Substitutions in an antibody Fv modelled against a ParE-like toxin domain

The starting design is a 232-residue antibody Fv that sits against a largely helical face of a ParE-like toxin domain-containing protein from a Poribacteria bacterium. All structures and changes in binding described here are predicted, not measured.

Target sequence: MEHIPDEDFWEFAEKLPRKIQKRIPQKFELLRRHPRHPSLNFKKVGPRLWSIRITKGYRALALEKDDTFVWNWVGKHDEYMRRIP

Starting design: VH: EVQLVQSGAEVKKPGESLKISCKGSGYNSINYPIAWVRQMPGKGLEWMGMIWLKKLRTRYSPSFQGQVTISADKSITTAYLQWSSLKASDTAMYYCARVNRVFRQLLDYWGQGTLVTVSS VL: DIVMTQTPLSSPVTLGQPASISCRSSQSLSEPDVWTFLSWLQQRPGQPPRLLIYKASDRFSGVPDRFSGSGAGTDFTLKISRVEAEDVGVYYCMQNNQLPLTFGGGTKVEIK

Co-folded model of the target and the binder:
């Protein structure tokens, strides 16, 4: 499986507090090596839509196609709730 | 297999224009930037700039800003490096490389290089 | 710009013996609780560069375990535990912490 944060993901990430930005690379390395690690909470939240936990208050979203996950959003939990079905 | 394939060697005269290419394949090319790196004969490596293929956004090294144009055609996942007027000092090997943004700006896979020779 | 300084410029070694290459950056490449954004590249004669080490110490795919990287902050080392004939070439450190990306001047490893 391949996990790719796209250009839109990084645009959202740049607007986040620096403390949150620091966590992103660590979470993606963990996702690549241990996708079932409990701290990730990697799960399907809609048709081809998947999420991980960055921190308590921050989430990321991906669209799955052909065993590839394109991560296109990261942000606050309240906006995350509005983006999932 | 990740591959970056560059256009062939060029022999040019000063003042001529040139556009060389780098095509990514074997990976999700639209979501990885492409960087250009110069290596002058017998010298080290110099980052020239990079381009994001999806939105065609560019960043240039200050040393190369205004000296070259970096562009892309996202429909064929190809990046370009272009000179409007070549100089003898542009004689060098030019590499493209894939940028892995998870590791900030890691240049993880490299093209085979394009030798550009500009006769003085 | 972050200046990268490599030593030595040339490292002649006997086959099977270790080699050690140093790299110093003008600014820290490490952030607290984050990775170190230092990479090592190998350029064999007549070939493009290839990635050997990233995050200062992690080997890239397909890189033999005789290559190891270490260091943090501003001081970094690439070691080859037992030099083989195929290890001849020029080695570059590169910082990928900030733009513009910058490289060390290179260290030529050759068999004596």
């Amino acid at each position: 499986m391949e996990h790719i944060p796209d250009e839109d993901f990084w645009e959202f990430a740049e607007k986040l507090p620096r403390k949150i930005q620091k966590r992103i690379p660590q979470k993606f390395e963990l996702l690549r090596r241990h996708p079932r690690h409990p701290s990730l909470n990697f799960k399907k939240v809609g048709p081809r839509l998947w999420s991980i936990r960055i921190t308590k208050g921050y989430r990321a979203l991906a669209l799955e196609k052909d065993d590839t996950f394109v991560w296109n959003w990261v942000g606050k939990h309240d906006e995350y709730m509005r983006r999932i079905p | 297999e990740v591959q970056l394939v560059q256009s062939g060697a060029e022999v040019k005269k000063p003042g001529e224009s040139l556009k060389i290419s780098c095509k990514g394949s074997g990976y999700n090319s639209i979501n990885y930037p492409i960087a250009w790196v110069r290596q002058m004969p017998g010298k080290g490596l110099e980052w020239m700039g990079m381009i994001w293929l999806k939105k065609l956004r560019t960043r240039y090294s200050p040393s190369f800003q205004g000296q070259v144009t970096i562009s892309a055609d996202k429909s064929i996942t190809t990046a370009y490096l272009q000179w409007s007027s070549l100089k003898a000092s542009d004689t060098a090997m030019y590499y493209c490389a894939r940028v892995n943004r998870v590791f900030r700006q890691l240049l993880d896979y490299w093209g085979q290089g394009t030798l550009v020779t500009v006769s003085s | 710009d972050i200046v990268m300084t490599q030593t030595p410029l040339s490292s002649p070694v006997t086959l099977g013996q270790p080699a050690s290459i140093s790299c110093r950056s003008s600014q820290s490449l490490s952030e607290p609780d984050v990775w170190t954004f230092l990479s090592w590249l190998q350029q064999r004669p007549g070939q493009p560069p290839r990635l050997l080490i990233y995050k200062a110490s992690d080997r890239f795919s397909g890189v033999p375990d005789r290559f190891s990287g270490s260091g943090a902050g501003t001081d970094f080392t690439l070691k080859i535990s037992r030099v083989e004939a195929e290890d001849v070439g020029v080695y570059y450190c590169m910082q990928n912490n900030q733009l513009p990306l910058t490289f060390g001047g290179g260290t030529k490893v050759e068999i004596k």

Numbering runs sequentially along each chain, not by an antibody scheme, and binder residues are marked heavy or light. Heavy K54, K55 and R57 in CDR-H2 form salt bridges with an acidic patch made of target D6, E7, D8 and E11. CDR-H1 rests on target I4, while in CDR-H3 heavy R101 lies against target W10 and heavy V102 against target P5 and F28. CDR-L1 follows the target from R18 to E29. Each step modifies the current lead, the best design so far, and is compared with it.

In step 1, the variant carrying heavy V102T and light Y54F is predicted to be a severely compromised binder. It cannot be placed reliably on the target, so its contacts are unknown. Threonine may be too polar for valine's place against target P5 and F28. Light Y54, a framework residue, only grazes the target, but its share of the loss cannot be separated.

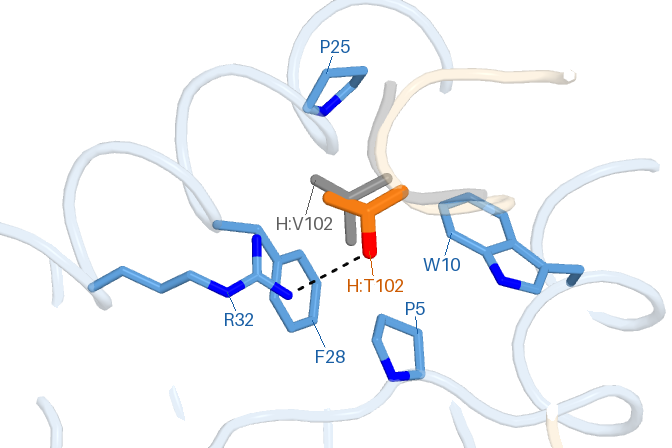
Heavy V102T, with the old side chain in gray, the new one in orange, and target P5, W10, P25, F28 and R32 in blue. In every panel, a dashed line is a polar contact in that particular model; the description keeps to bonds found in a majority of the models.

Looking at heavy K54G in step 2, the computed binding verdict is unfavorable. The lysine pairs with target D6 and D8, which glycine cannot do. Lost charge pairing is a likely cause, although the variant has no dependable pose to confirm it.

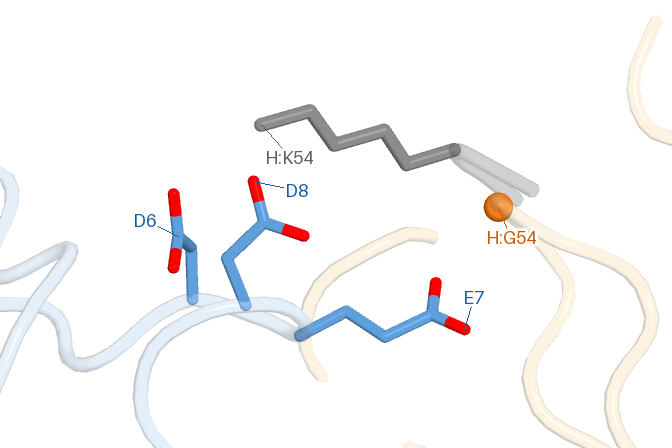
Heavy K54G beside target D6, E7 and D8.

For this binder, heavy N31Y with heavy W52G in step 3 is predicted to help binding. Tyrosine keeps the asparagine's contacts with target I4 and D6 and also reaches target V70, while glycine gives up most of the tryptophan's contact with target E7. Heavy K54 now rests on that glutamate and gains a backbone hydrogen bond with it, although light K55 loses its salt bridge to target E29. Either fuller nonpolar packing or a less crowded CDR-H2 could account for the gain. Both substitutions enter the current lead.

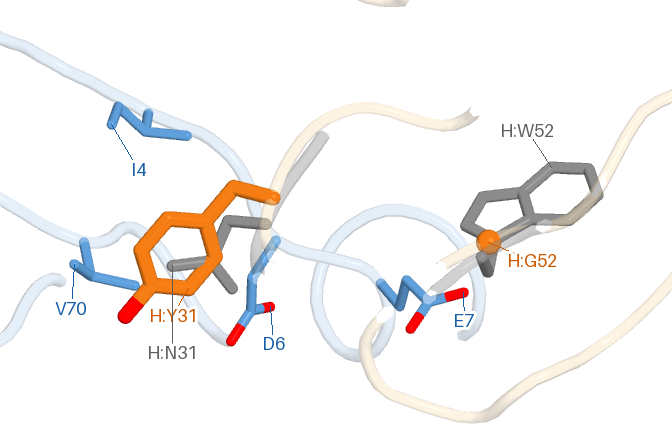
Heavy N31Y and heavy W52G with target I4, D6, E7 and V70.

Step 4 introduces light N97D, and the predicted effect is strongly favorable for binding. The asparagine in CDR-L3 has no lasting target contact, whereas aspartate forms a salt bridge with target K22. The side chains are similar in size, so the added charge probably drives the improvement. Elsewhere, heavy R104 meets target P25 and light W35 gains a backbone hydrogen bond with target Q26, while heavy N28 releases target E2 and I4. The substitution is carried forward.

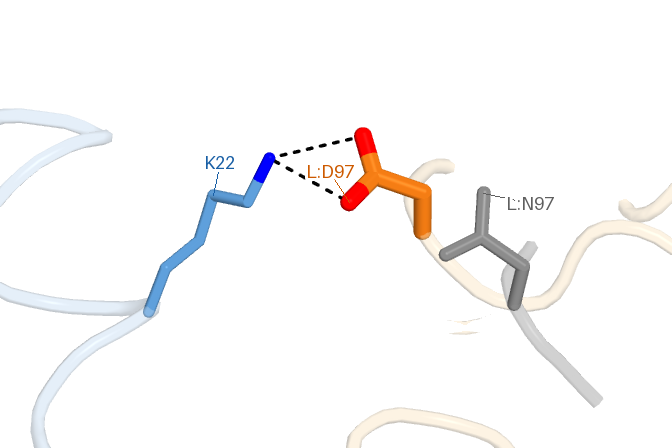
Light N97D beside target K22.

Assessing heavy Y31F with heavy R59N in step 5 suggests essentially unchanged binding in the model. Phenylalanine covers target I4, D6 and V70, so the tyrosine hydroxyl appears unnecessary for that packing. Asparagine forfeits the salt bridge between heavy R59 and target E14. The effects may each be small or may cancel, and the current lead stands.

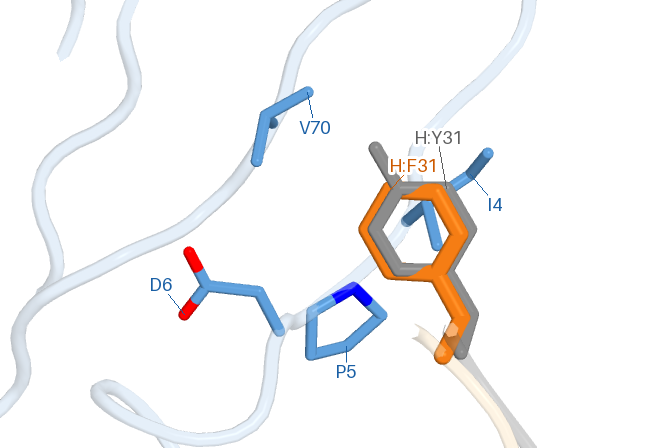
Heavy Y31F among target I4, P5, D6 and V70.

In step 6, the variant with heavy V102S and light D97Y behaves as a much poorer binder in the prediction. No trustworthy pose emerges. Serine replaces the nonpolar side chain on target P5, and tyrosine removes a charge paired with target K22. Either change could be costly.

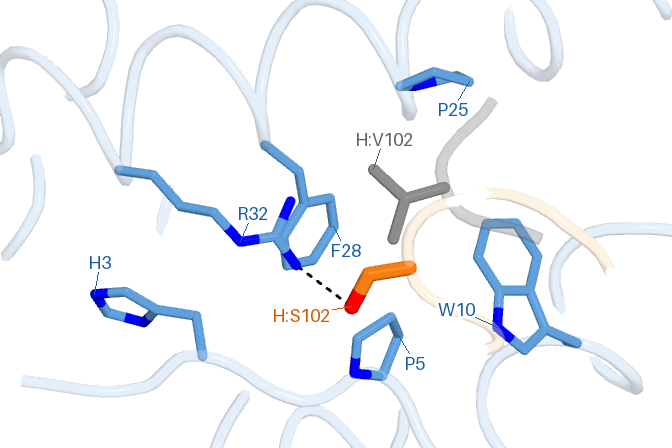
Heavy V102S with surrounding target residues, including P5, W10 and F28.

For heavy R104Y with light D33G in step 7, the predicted verdict on binding is unfavorable. Tyrosine removes a positive charge near target R18, keeps contact with target K22 and P25, and adds a hydrogen bond to target Q21. Glycine retains the aspartate's backbone hydrogen bond with target Q26 but not that with target R23. With several apparent gains, the contacts do not readily explain the decline.

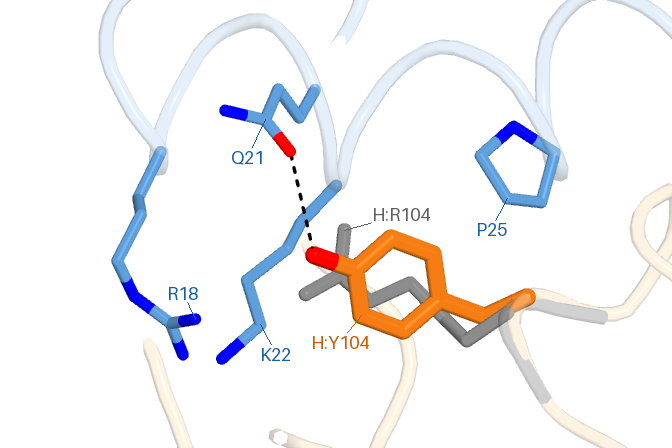
Heavy R104Y with target R18, Q21, K22 and P25.

In step 8, light E31D is predicted to hinder binding greatly. Aspartate keeps the glutamate's salt bridge with target K22 and also lies against that lysine, while heavy R104 loses contact with target P25. The shorter side chain might draw the loop into a less suitable position, but the contacts leave so large a loss unexplained.

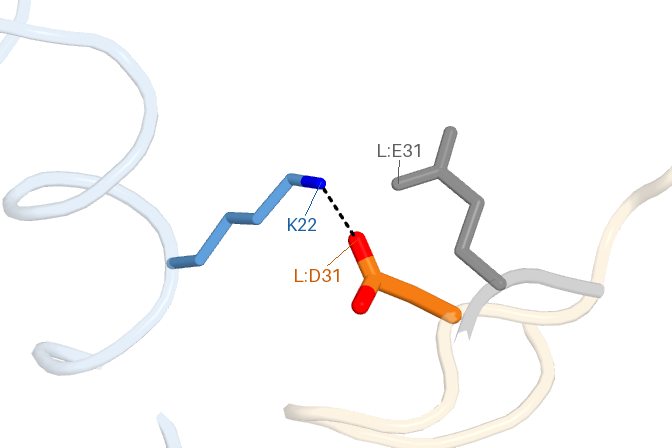
Light E31D beside target K22, with the old binder overlaid on the new pose.

Step 9 combines heavy Y31D with light V34G, and the computed effect is strongly unfavorable for binding. Aspartate only brushes target I4 and puts a negative charge where the ring lay against acidic target D6. Glycine gives up the valine's contact with target K22, and light W35 loses its backbone hydrogen bond with target Q26. Reduced packing on either chain could be responsible.

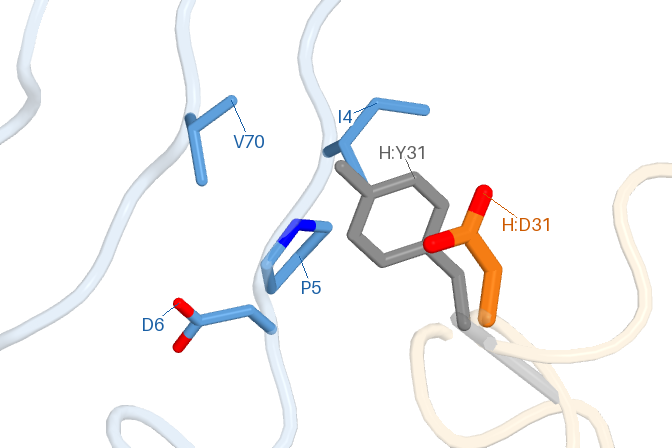
Heavy Y31D among target I4, P5, D6 and V70.

Modelling heavy R101Y with light F37P in step 10 suggests far poorer binding to the target. Tyrosine stays on target W10 without the arginine's salt bridge to target E14. Proline touches target K22 instead of P25, and the neighboring contacts rearrange: light E31 loses its salt bridge, and light W35 loses part of its hold on target Q26 and E29. This points to a disturbed CDR-L1, though the pair does not isolate the cause.

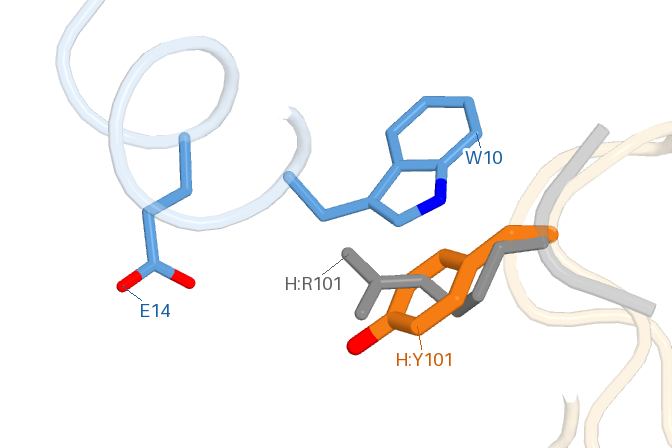
Heavy R101Y with target W10 and E14.

In step 11, variant light E31T is predicted to bind about as well as the current lead. Threonine scarcely reaches target K22, and the glutamate's salt bridge is gone. That bridge seems dispensable, perhaps because light D97 pairs with the same lysine. Keeping the charge, as aspartate does in step 8, is thus a poor guide at this position. The substitution is not retained.

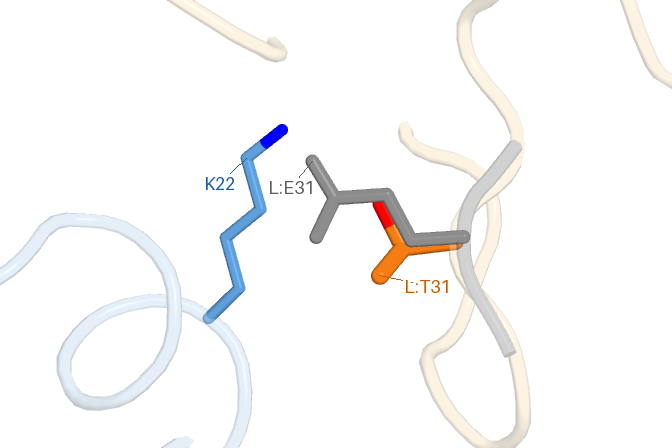
Light E31T beside target K22.

Looking at heavy K54H with heavy R101I in step 12, the modelled binding verdict is strongly unfavorable. Histidine preserves the contacts with target E7, and isoleucine remains on target W10, but the salt bridges to target D6 and E14 disappear. Together with step 2, this is consistent with a need for positive charge at heavy position 54, which a mostly neutral histidine would meet poorly.

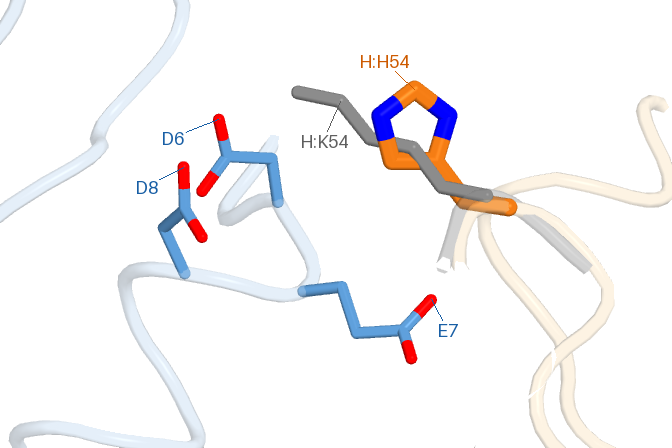
Heavy K54H beside target D6, E7 and D8.

For this binder, heavy R101L with light D97W in step 13 is expected to hinder binding. Leucine contacts target D6, E7 and W10, and tryptophan covers target Q21 and K22, at the expense of these positions' salt bridges to target E14 and K22. The Fv shifts on the target, and heavy Y31, K54 and K55 each give up some contact. The new nonpolar packing apparently fails to compensate.

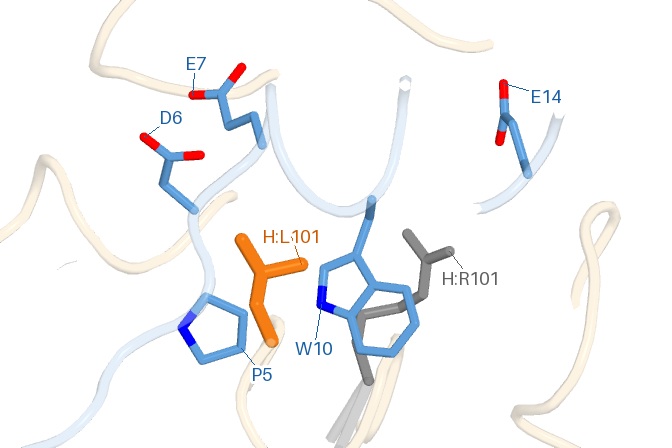
Heavy R101L with target P5, D6, E7, W10 and E14.

Step 14 pairs heavy R101H with light V34G, and the predicted effect is strongly unfavorable for binding. Histidine keeps contact with target W10 but has no salt bridge to target E14. As in step 9, glycine leaves target K22 and light W35 loses its backbone hydrogen bond with target Q26. The recurrence suggests that light V34 helps seat its loop.

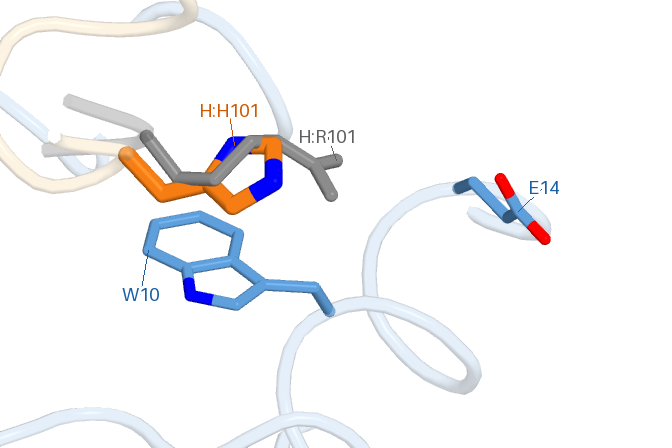
Heavy R101H with target W10 and E14.

Modelling light F37P alone in step 15 suggests much weaker binding. Phenylalanine rests on target P25, whereas proline makes no persistent target contact, and a restored salt bridge between light K55 and target E29 does not offset the change. The missing ring and proline's backbone constraint are both plausible causes. This substitution could by itself account for the outcome of step 10.

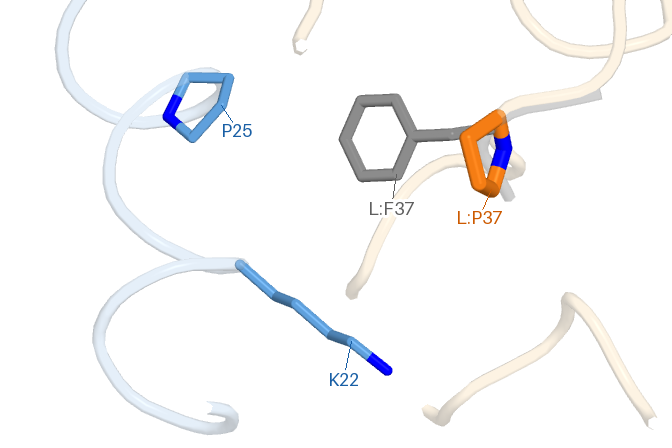
Light F37P with target K22 and P25.

In step 16, the variant carrying heavy K55H and heavy R101Q is predicted to be an improved binder. Histidine trades the lysine's salt bridges with target D8 and E11 for packing and a hydrogen bond to target D8, while keeping hold of target E7. Heavy L53 gains a backbone hydrogen bond with target E7. Glutamine stays on target W10 and drops the bridge to target E14. A closer fit of CDR-H2 may outweigh the lost charge pairs, but neither substitution can be credited alone. Both join the current lead.

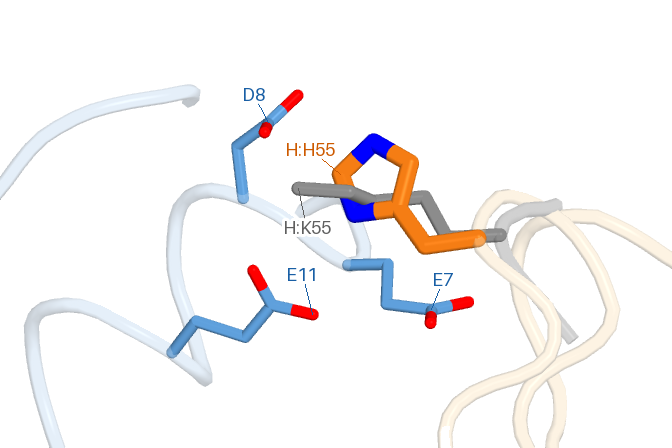
Heavy K55H beside target E7, D8 and E11.

For heavy Q101R with light W35Y in step 17, the computed binding verdict is neutral. Arginine remains on target W10 and recovers the salt bridge to target E14. Tyrosine covers target P25, Q26 and E29 as tryptophan does, exchanging a backbone hydrogen bond with target Q26 for a hydrogen bond to target E29. The preserved packing may explain the similar outcome, and the current lead is kept.

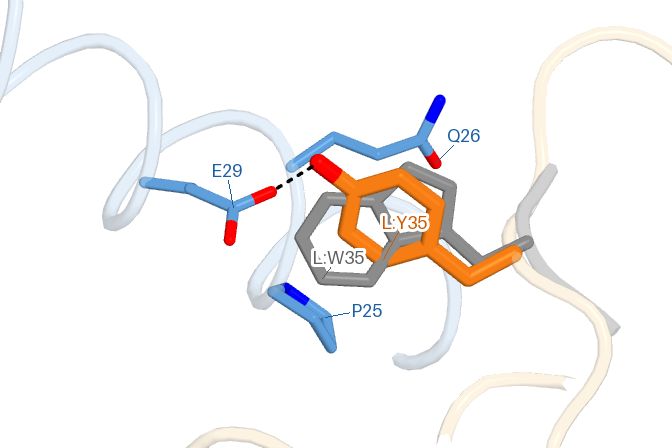
Light W35Y with target P25, Q26 and E29.

In step 18, light E31D with light V34G is predicted to hinder binding. The salt bridge and the packing that these positions make with target K22 are lost, and heavy R104 also leaves that lysine. Light W35 again loses its backbone hydrogen bond with target Q26, consistent with a loosened CDR-L1. Neither substitution is carried forward.

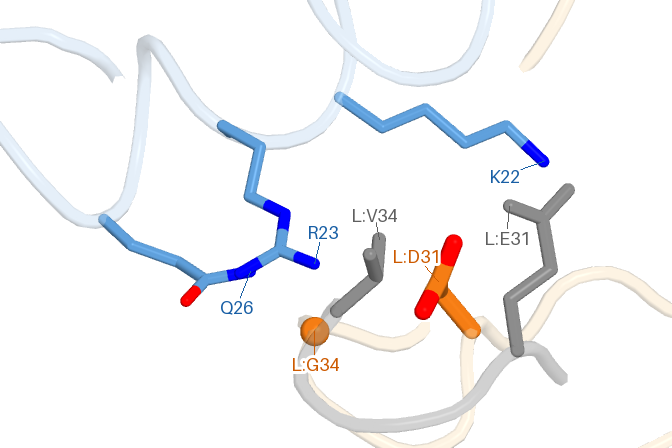
Light V34G and light E31D with target K22, R23 and Q26.

The best design overall is the variant from step 16, which carries heavy N31Y, W52G, K55H and R101Q together with light N97D. Its predicted binding ranks far above that of the starting design, and its interface is modelled with confidence.

Final design: VH: EVQLVQSGAEVKKPGESLKISCKGSGYNSIYYPIAWVRQMPGKGLEWMGMIGLKHLRTRYSPSFQGQVTISADKSITTAYLQWSSLKASDTAMYYCARVNQVFRQLLDYWGQGTLVTVSS VL: DIVMTQTPLSSPVTLGQPASISCRSSQSLSEPDVWTFLSWLQQRPGQPPRLLIYKASDRFSGVPDRFSGSGAGTDFTLKISRVEAEDVGVYYCMQNDQLPLTFGGGTKVEIK

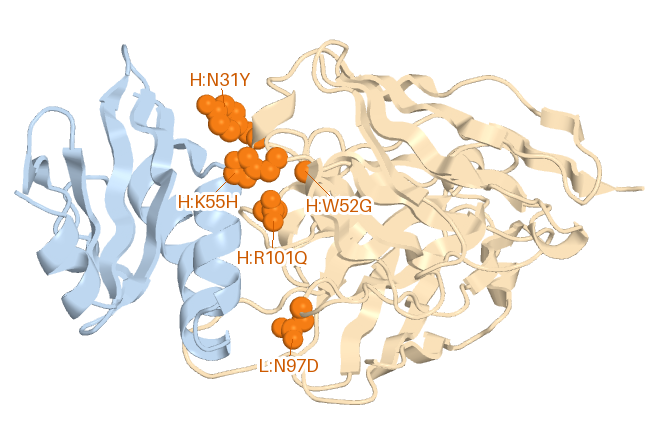
The whole final complex, with the target in pale blue, the binder in pale orange, and side chains that differ from the start as orange spheres.

The predictions favor a binder that meets the target's acidic patch with CDR-H2 and target K22 with an acidic residue in CDR-L3. Single substitutions give the clearest support to lysine at heavy 54, facing target D6 and D8, and to aspartate at light 97. Heavy R57 and R59 also pair with target E14, but not every salt bridge appears necessary. Light 31 accepts threonine, and histidine at heavy 55 with glutamine at heavy 101 outranks the charged pair while still contacting target E7, D8 and W10.

Around these charges, the predictions favor aromatic or nonpolar packing: tyrosine or phenylalanine at heavy 31 on target I4, valine at heavy 102 on target P5, valine at light 34 on target K22, tryptophan or tyrosine at light 35 along target P25, Q26 and E29, and phenylalanine at light 37 on target P25. Of these positions, only light 37 is tested alone. The clearest choices to avoid are glycine at heavy 54, aspartate at light 31 and proline at light 37. Paired substitutions also argue, less directly, against small polar residues at heavy 102, aspartate at heavy 31, glycine at light 34 and aromatic replacements for light D97.